# Fitting a nanobody to a molybdopterin synthase sulfur carrier subunit

The site on this target, the sulfur carrier subunit of molybdopterin synthase from Hyphomicrobiales, posed a mixed chemical problem. Hydrophobic strand residues lay between an acidic loop and a tail ending in two glycines. A binder had to cover the greasy surface without stranding the neighboring charged and backbone groups, which pay a price for leaving water.

Target sequence: MKIIFFAKIREIIGKEEENIAFPENVRTVNDMLSFLKEYNKIYYNVFENYDFLIACDEELVDMDYNISKTKEIAIFPPVTGG

Starting nanobody (VHH): QVKLEESGGGSVQTGGSLRLTCAASGRTSSVRGYGWFRQAPGKEREFVSGISSSGRPVGYADSVKGRFTISRDNAKNTVDLQMNSLKPEDTAIYYCAAIEFIDEGGRRELIFYWGQGTQVTVSS

Residues are numbered sequentially along each chain, without an antibody numbering scheme. All structures and binding outcomes here were predicted, with no affinity measurements behind them.

In the starting model, the binder's CDR1 and CDR2 faced the target's acidic loop, E58 to D62. CDR3 covered the target's F6 and F76 and reached its R10 and E16, while framework residues F37 and F47 met the target's P78. At each step, a script made replacements in the working design, the best binder so far.

## 1. I99T

I99T presumably made the binder inferior to the working design. In CDR3, I99 had rested against the target's L60 and F76, whereas the variant could not be placed reliably. Threonine is shorter and carries a hydroxyl, probably a poor match for such nonpolar neighbors. I99 stayed.

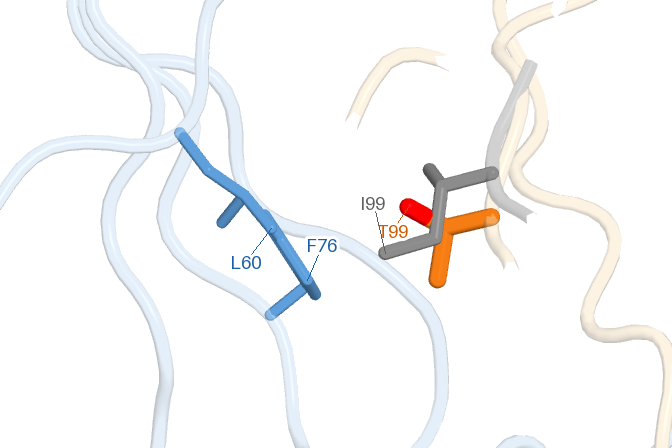
I99T beside the target's L60 and F76, with the old side chain gray, the new one orange and target residues blue. The close-ups each come from a single predicted structure, whose polar contacts are dashed; a bond that most other predictions lack is treated as absent in the text.

## 2. S54A

My guess is that S54A left binding essentially unchanged. Serine and alanine alike only grazed the target's E59 from CDR2, so the hydroxyl seemed to contribute little. The replacement was not kept.

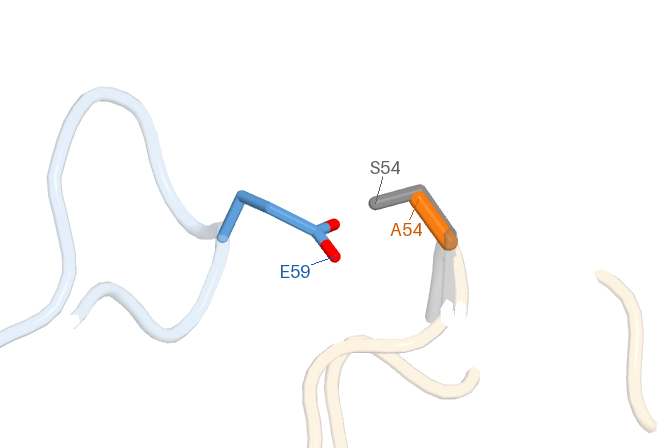
S54A near the target's E59.

## 3. P57A+R108P

When P57A+R108P went into the binder, predicted affinity fell sharply, and no dependable pose emerged. P57 in CDR2 had only skimmed the target's D62. R108 in CDR3 had lain across the target's I4 and F6, with salt bridges to E58 and E72 and a backbone hydrogen bond to R10. Proline lacks arginine's reach and charge and constrains the backbone, making R108P the likelier cause, though it was not tested alone. Both were discarded.

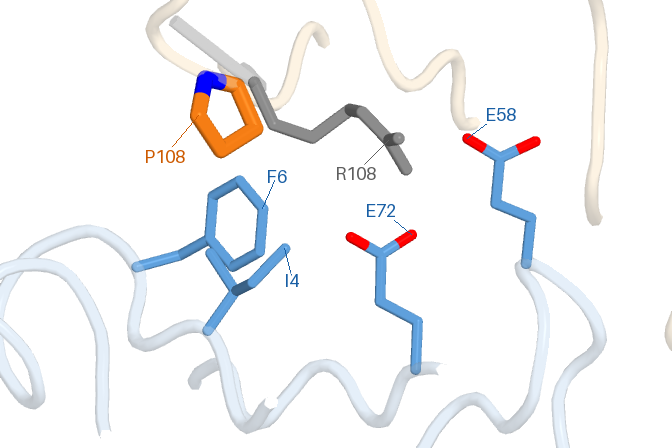
R108P with the target's I4, F6, E58 and E72.

## 4. I51M

The I51M variant was predicted to engage the target about as strongly as the working design did. Either CDR2 side chain made only glancing contact with the target's L60. Farther away, CDR3 lost some contacts with the target's R10 and E16, at no evident cost. I51 was retained.

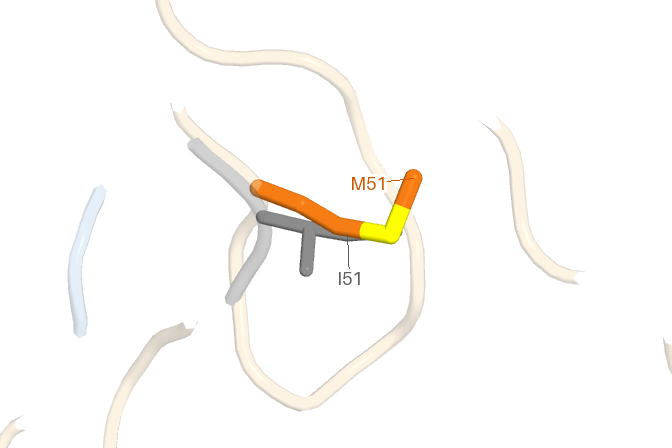
I51M, with no target residue close enough to be drawn.

## 5. P57Y

The binder bearing P57Y underperformed the working design in the prediction. Its pose was uncertain, and proline's marginal contact with the target's D62 did not explain the loss. Proline may have helped shape CDR2, or tyrosine may have been too bulky, so P57A could not be assumed harmless in step 3. P57 stayed.

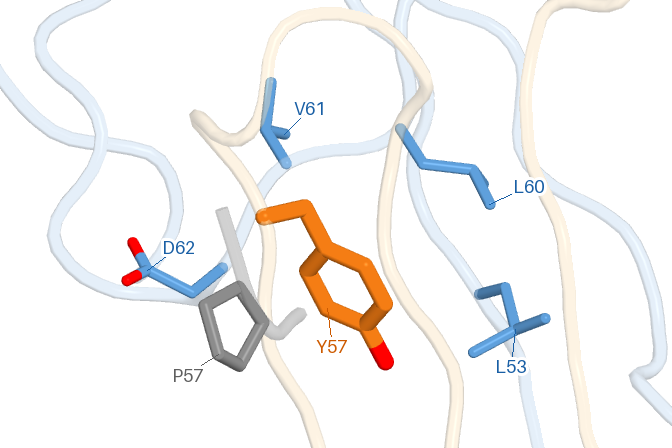
P57Y laid onto the earlier design's pose, near the target's L53, L60, V61 and D62.

## 6. F112Y

F112Y presumably left the binder on par with the working design. F112 in CDR3 had leaned on the target's F76 and T80; tyrosine instead formed a hydrogen bond to the backbone of the target's P77. The polar gain may have just offset the lost packing, and the replacement was not adopted.

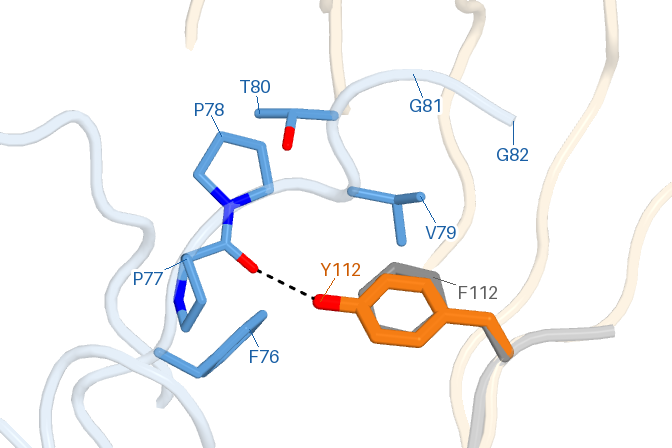
F112Y beside the target's F76 to G82.

## 7. S53T+F112W

My guess is that S53T+F112W strengthened binding. Threonine preserved the CDR2 hydrogen bond to the target's E59. Tryptophan kept contact with the target's F76 and exchanged T80 for P78 and V79, while the binder's I99 lost touch with the target's L60. The broader ring may have covered the tail better, but neither replacement was isolated. Both entered the working design.

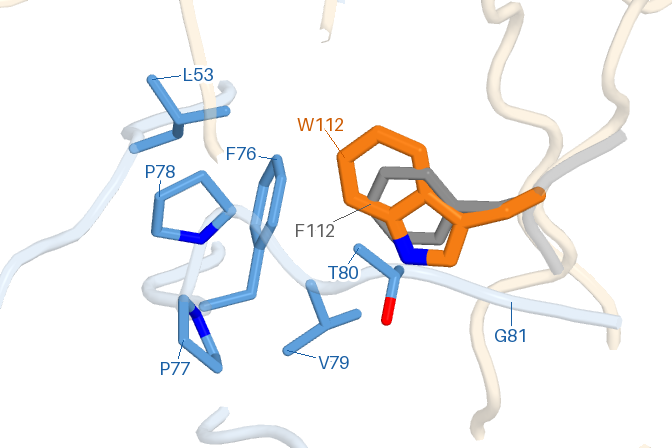
F112W with the target's L53 and F76 to G81.

## 8. I99W

With I99W in the binder, computed affinity fell. Isoleucine had by now contacted only the target's F76, and tryptophan added L53 and L60. Despite other gains, the binder lost the backbone hydrogen bond from R32 to the target's L60 and the contact from V58 to its D62. The hydrogen bond to the target's E59 also passed from T53 to S54. The large ring perhaps nudged CDR1 and CDR2 out of position, and it was rejected.

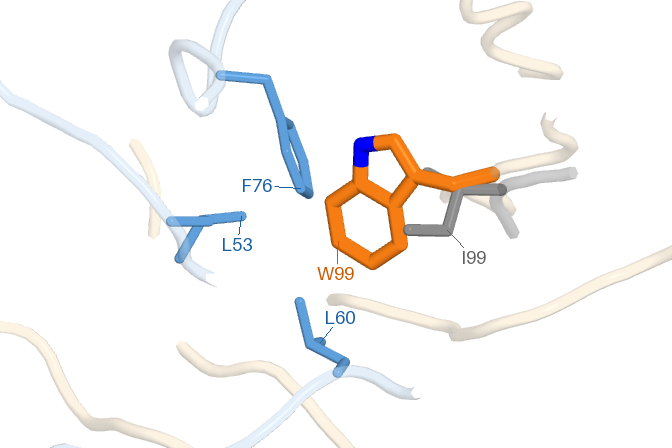
I99W among the target's L53, L60 and F76.

## 9. G33E

The G33E variant was predicted to engage the target far less strongly than the working design did. G33 in CDR1 had just brushed the target's L60, and the variant had no trustworthy pose. Glutamate probably brought bulk into a tight space and negative charge near the target's E58 and E59. Glycine remained.

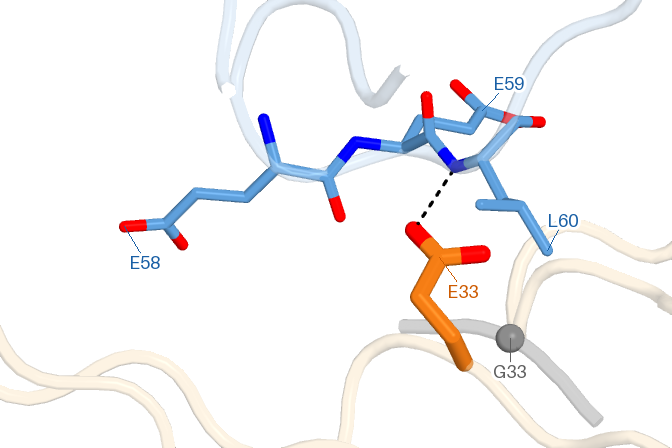
G33E near the target's E58, E59 and L60.

## 10. R32S

The binder bearing R32S outperformed the working design by a wide predicted margin. In CDR1, R32 had lain against the target's E58 and formed a salt bridge with it. Serine hydrogen-bonded to that residue's backbone instead and preserved the backbone pairing with the target's L60. The binder's T53 also gained a backbone hydrogen bond with the target's E59.

A salt bridge can be worth little once the costs of desolvating and immobilizing arginine are paid. The small serine may have let the loops settle more snugly, and it was carried forward.

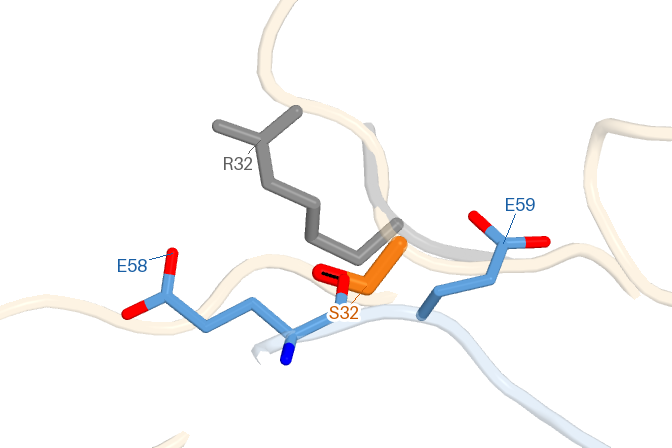
R32S beside the target's E58 and E59.

## 11. I99L+E109D+L110F

I99L+E109D+L110F, all in CDR3, presumably made the binder superior to the working design. L99 regained the target's L60 while retaining F76. D109 gave up the salt bridge to the target's R10 and only grazed F6, G81 and G82. F110 kept leucine's contacts with the target's F6 and F76, extended to P77, T80 and G81, and paired backbone to backbone with G82.

Nearby, the binder's W112 shifted from the target's F76 and P78 to its L53, hydrogen-bonding to the P78 backbone, and the binder's W114 left the target's T80. Better coverage of the tail was a plausible explanation, although the replacements could not be credited separately. All were kept.

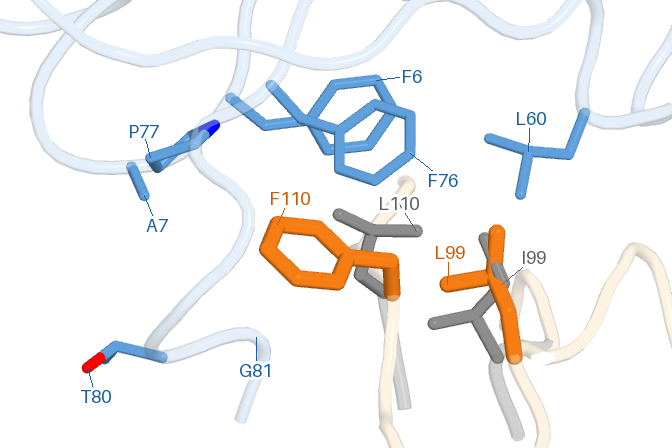
L110F and I99L with the target's F6, A7, L60, F76, P77, T80 and G81.

## 12. V58L+F110H

My guess is that V58L+F110H weakened binding greatly. In CDR2, leucine met the same target residues as valine: L60, V61 and D62. H110 held on to the target's F6 and F76 but lost P77, T80, G81 and the backbone bond to G82. This pointed to the smaller, more polar histidine ring, without excluding a cost from leucine. Neither was retained.

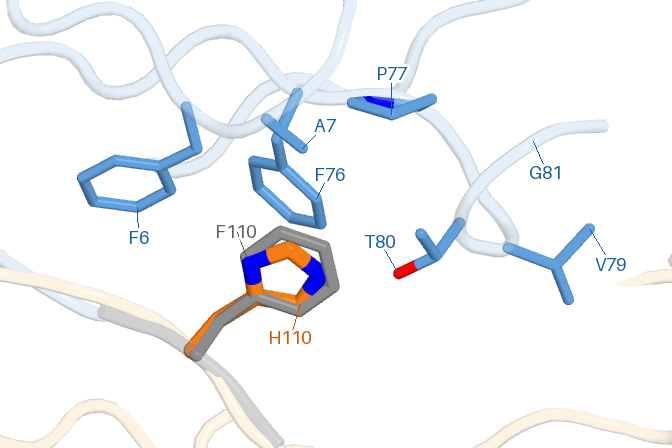
F110H with the target's F6, A7, F76, P77 and V79 to G81.

## 13. I51L+S52K

When I51L+S52K went into CDR2, predicted affinity dropped. Position 51 still only skirted the target's L60. Lysine replaced serine's faint contact there with packing against the target's V61, while the binder's V58 lost the target's D62. Lysine gained no salt bridge and may have crowded the loop, but the contacts did not settle the cause. The pair was dropped.

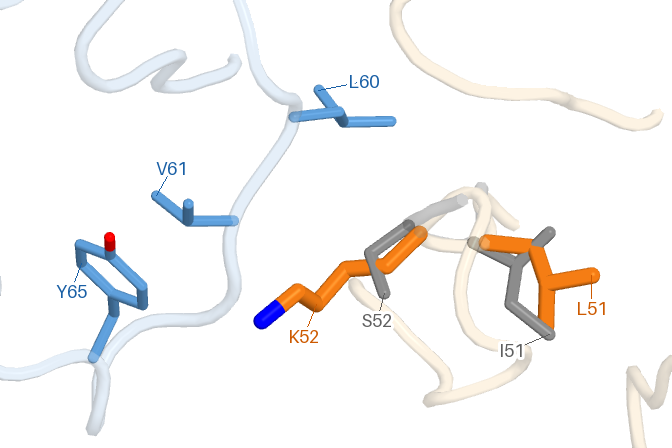
S52K and I51L near the target's L60, V61 and Y65.

## 14. V58N

The V58N variant was predicted to engage the target about as strongly as the working design did. Asparagine kept the target's L60 and V61 but lost D62. In possible compensation, the binder's S52 and R56 gained contacts with the target's E59 and Y65, respectively. The position apparently tolerated a compact polar residue, though V58 stayed.

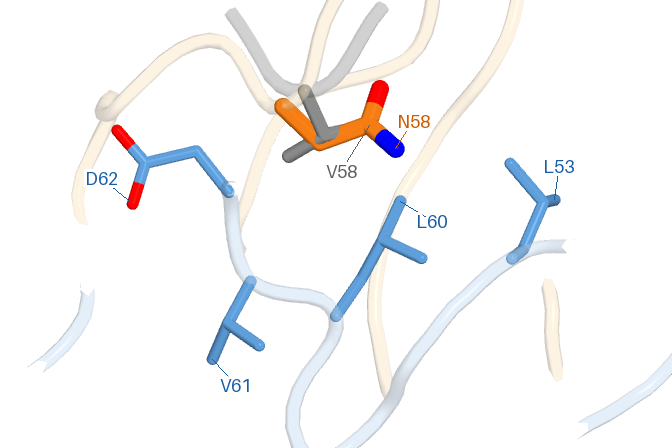
V58N beside the target's L53, L60, V61 and D62.

## 15. S32D

The binder bearing S32D underperformed the working design in the model. Aspartate preserved the backbone pairing with the target's L60 but lost serine's hydrogen bond to the E58 backbone and put a negative charge against that glutamate. Repulsion probably contributed. Since arginine had also fared worse than serine, a small neutral residue seemed best suited here, and S32 remained.

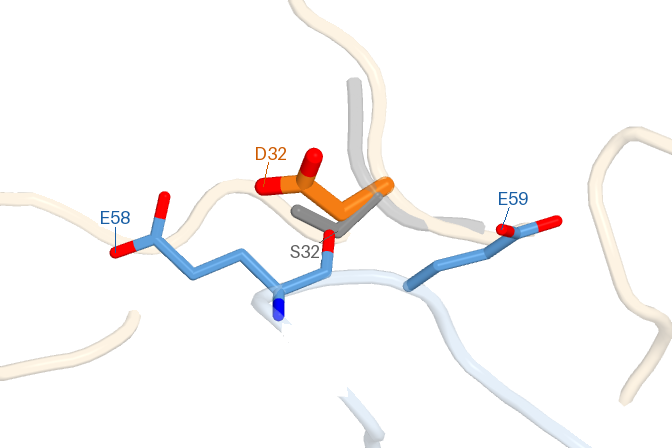
S32D next to the target's E58 and E59.

## 16. S32M+R56H+V58Y

S32M+R56H+V58Y presumably made the binder far inferior to the working design. M32 lay against the target's E58 but lost the hydrogen bonds to the E58 and L60 backbones. H56 reduced arginine's salt bridge with the target's D62 to a hydrogen bond, and Y58 traded D62 for the target's L53.

Among other shifts, the binder's F47 and F101 lost the target's L53 and A55, respectively. Added bulk and weaker polar anchoring may both have mattered, but blame could not be divided. None was kept.

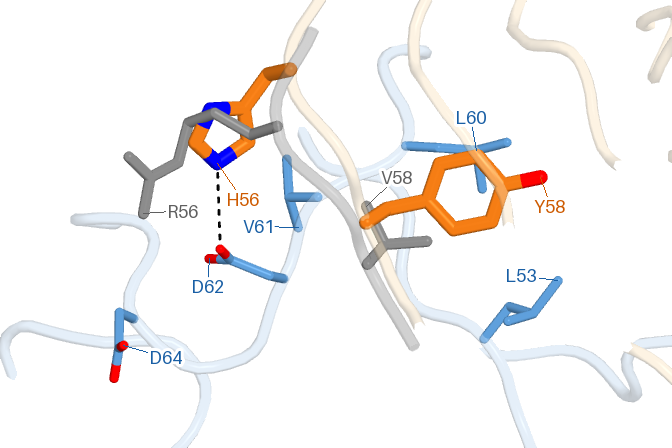
V58Y and R56H with the target's L53, L60, V61, D62 and D64.

## 17. W112V

My guess is that W112V weakened binding. Tryptophan had touched the target's L53 and hydrogen-bonded to its P78 backbone, whereas valine reached only T80. The binder's L99 also lost the target's L60, and F110 lost its P77. The large ring seemed to support neighboring contacts as well as its own, so W112 was retained.

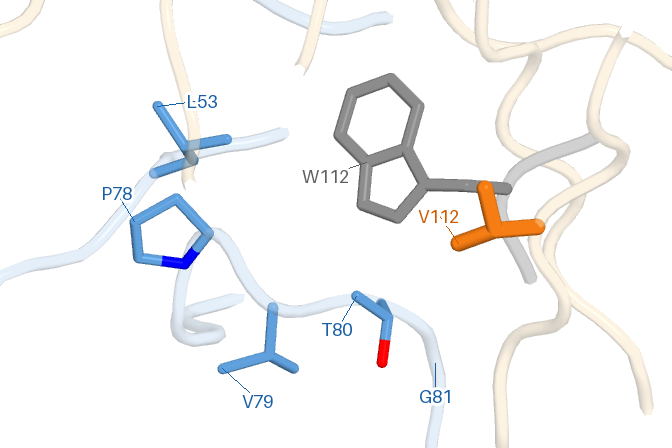
W112V with the target's L53 and P78 to G81.

## What the predictions favor

The best design came from step 11 and carried R32S+S53T+I99L+E109D+L110F+F112W. It was predicted to bind far better than the starting nanobody, with a confidently modelled interface.

Final sequence: QVKLEESGGGSVQTGGSLRLTCAASGRTSSVSGYGWFRQAPGKEREFVSGISTSGRPVGYADSVKGRFTISRDNAKNTVDLQMNSLKPEDTAIYYCAALEFIDEGGRRDFIWYWGQGTQVTVSS

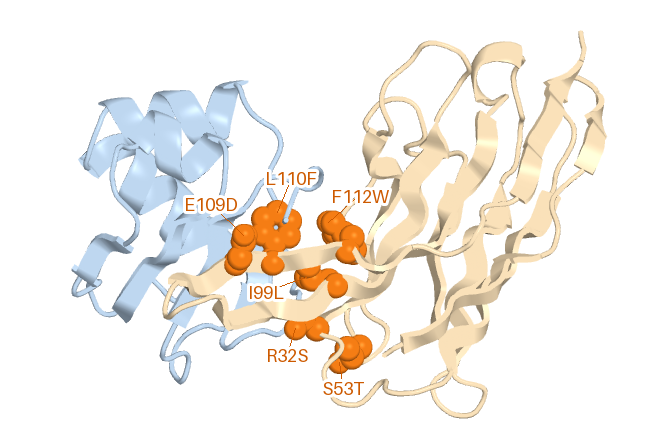
The final complex, with the target pale blue, the binder pale orange and side chains that differ from the start as orange spheres.

On the target's hydrophobic face and tail, the predictions favor a medium aliphatic side chain at binder position 99 and large aromatics at 110 and 112, with phenylalanine and tryptophan in the best design. Threonine or tryptophan at 99 and valine at 112 are best avoided, as probably is histidine at 110. The binder's F37, F47 and F101 completed this surface but were never varied. Its R108, spanning the target's I4 and F6 and pairing with E72, also seems worth preserving.

Along the acidic loop, the predictions favor close hydrogen bonding over simply adding opposite charge. That means serine at binder position 32, glycine at 33, a hydroxyl at 53 for the target's E59 and probably arginine at 56 for its D62. Proline at 57 and a compact residue at 58 fit the same picture. Above all, they argue against bulk or negative charge at binder positions 32 and 33, where CDR1 approached the target's backbone.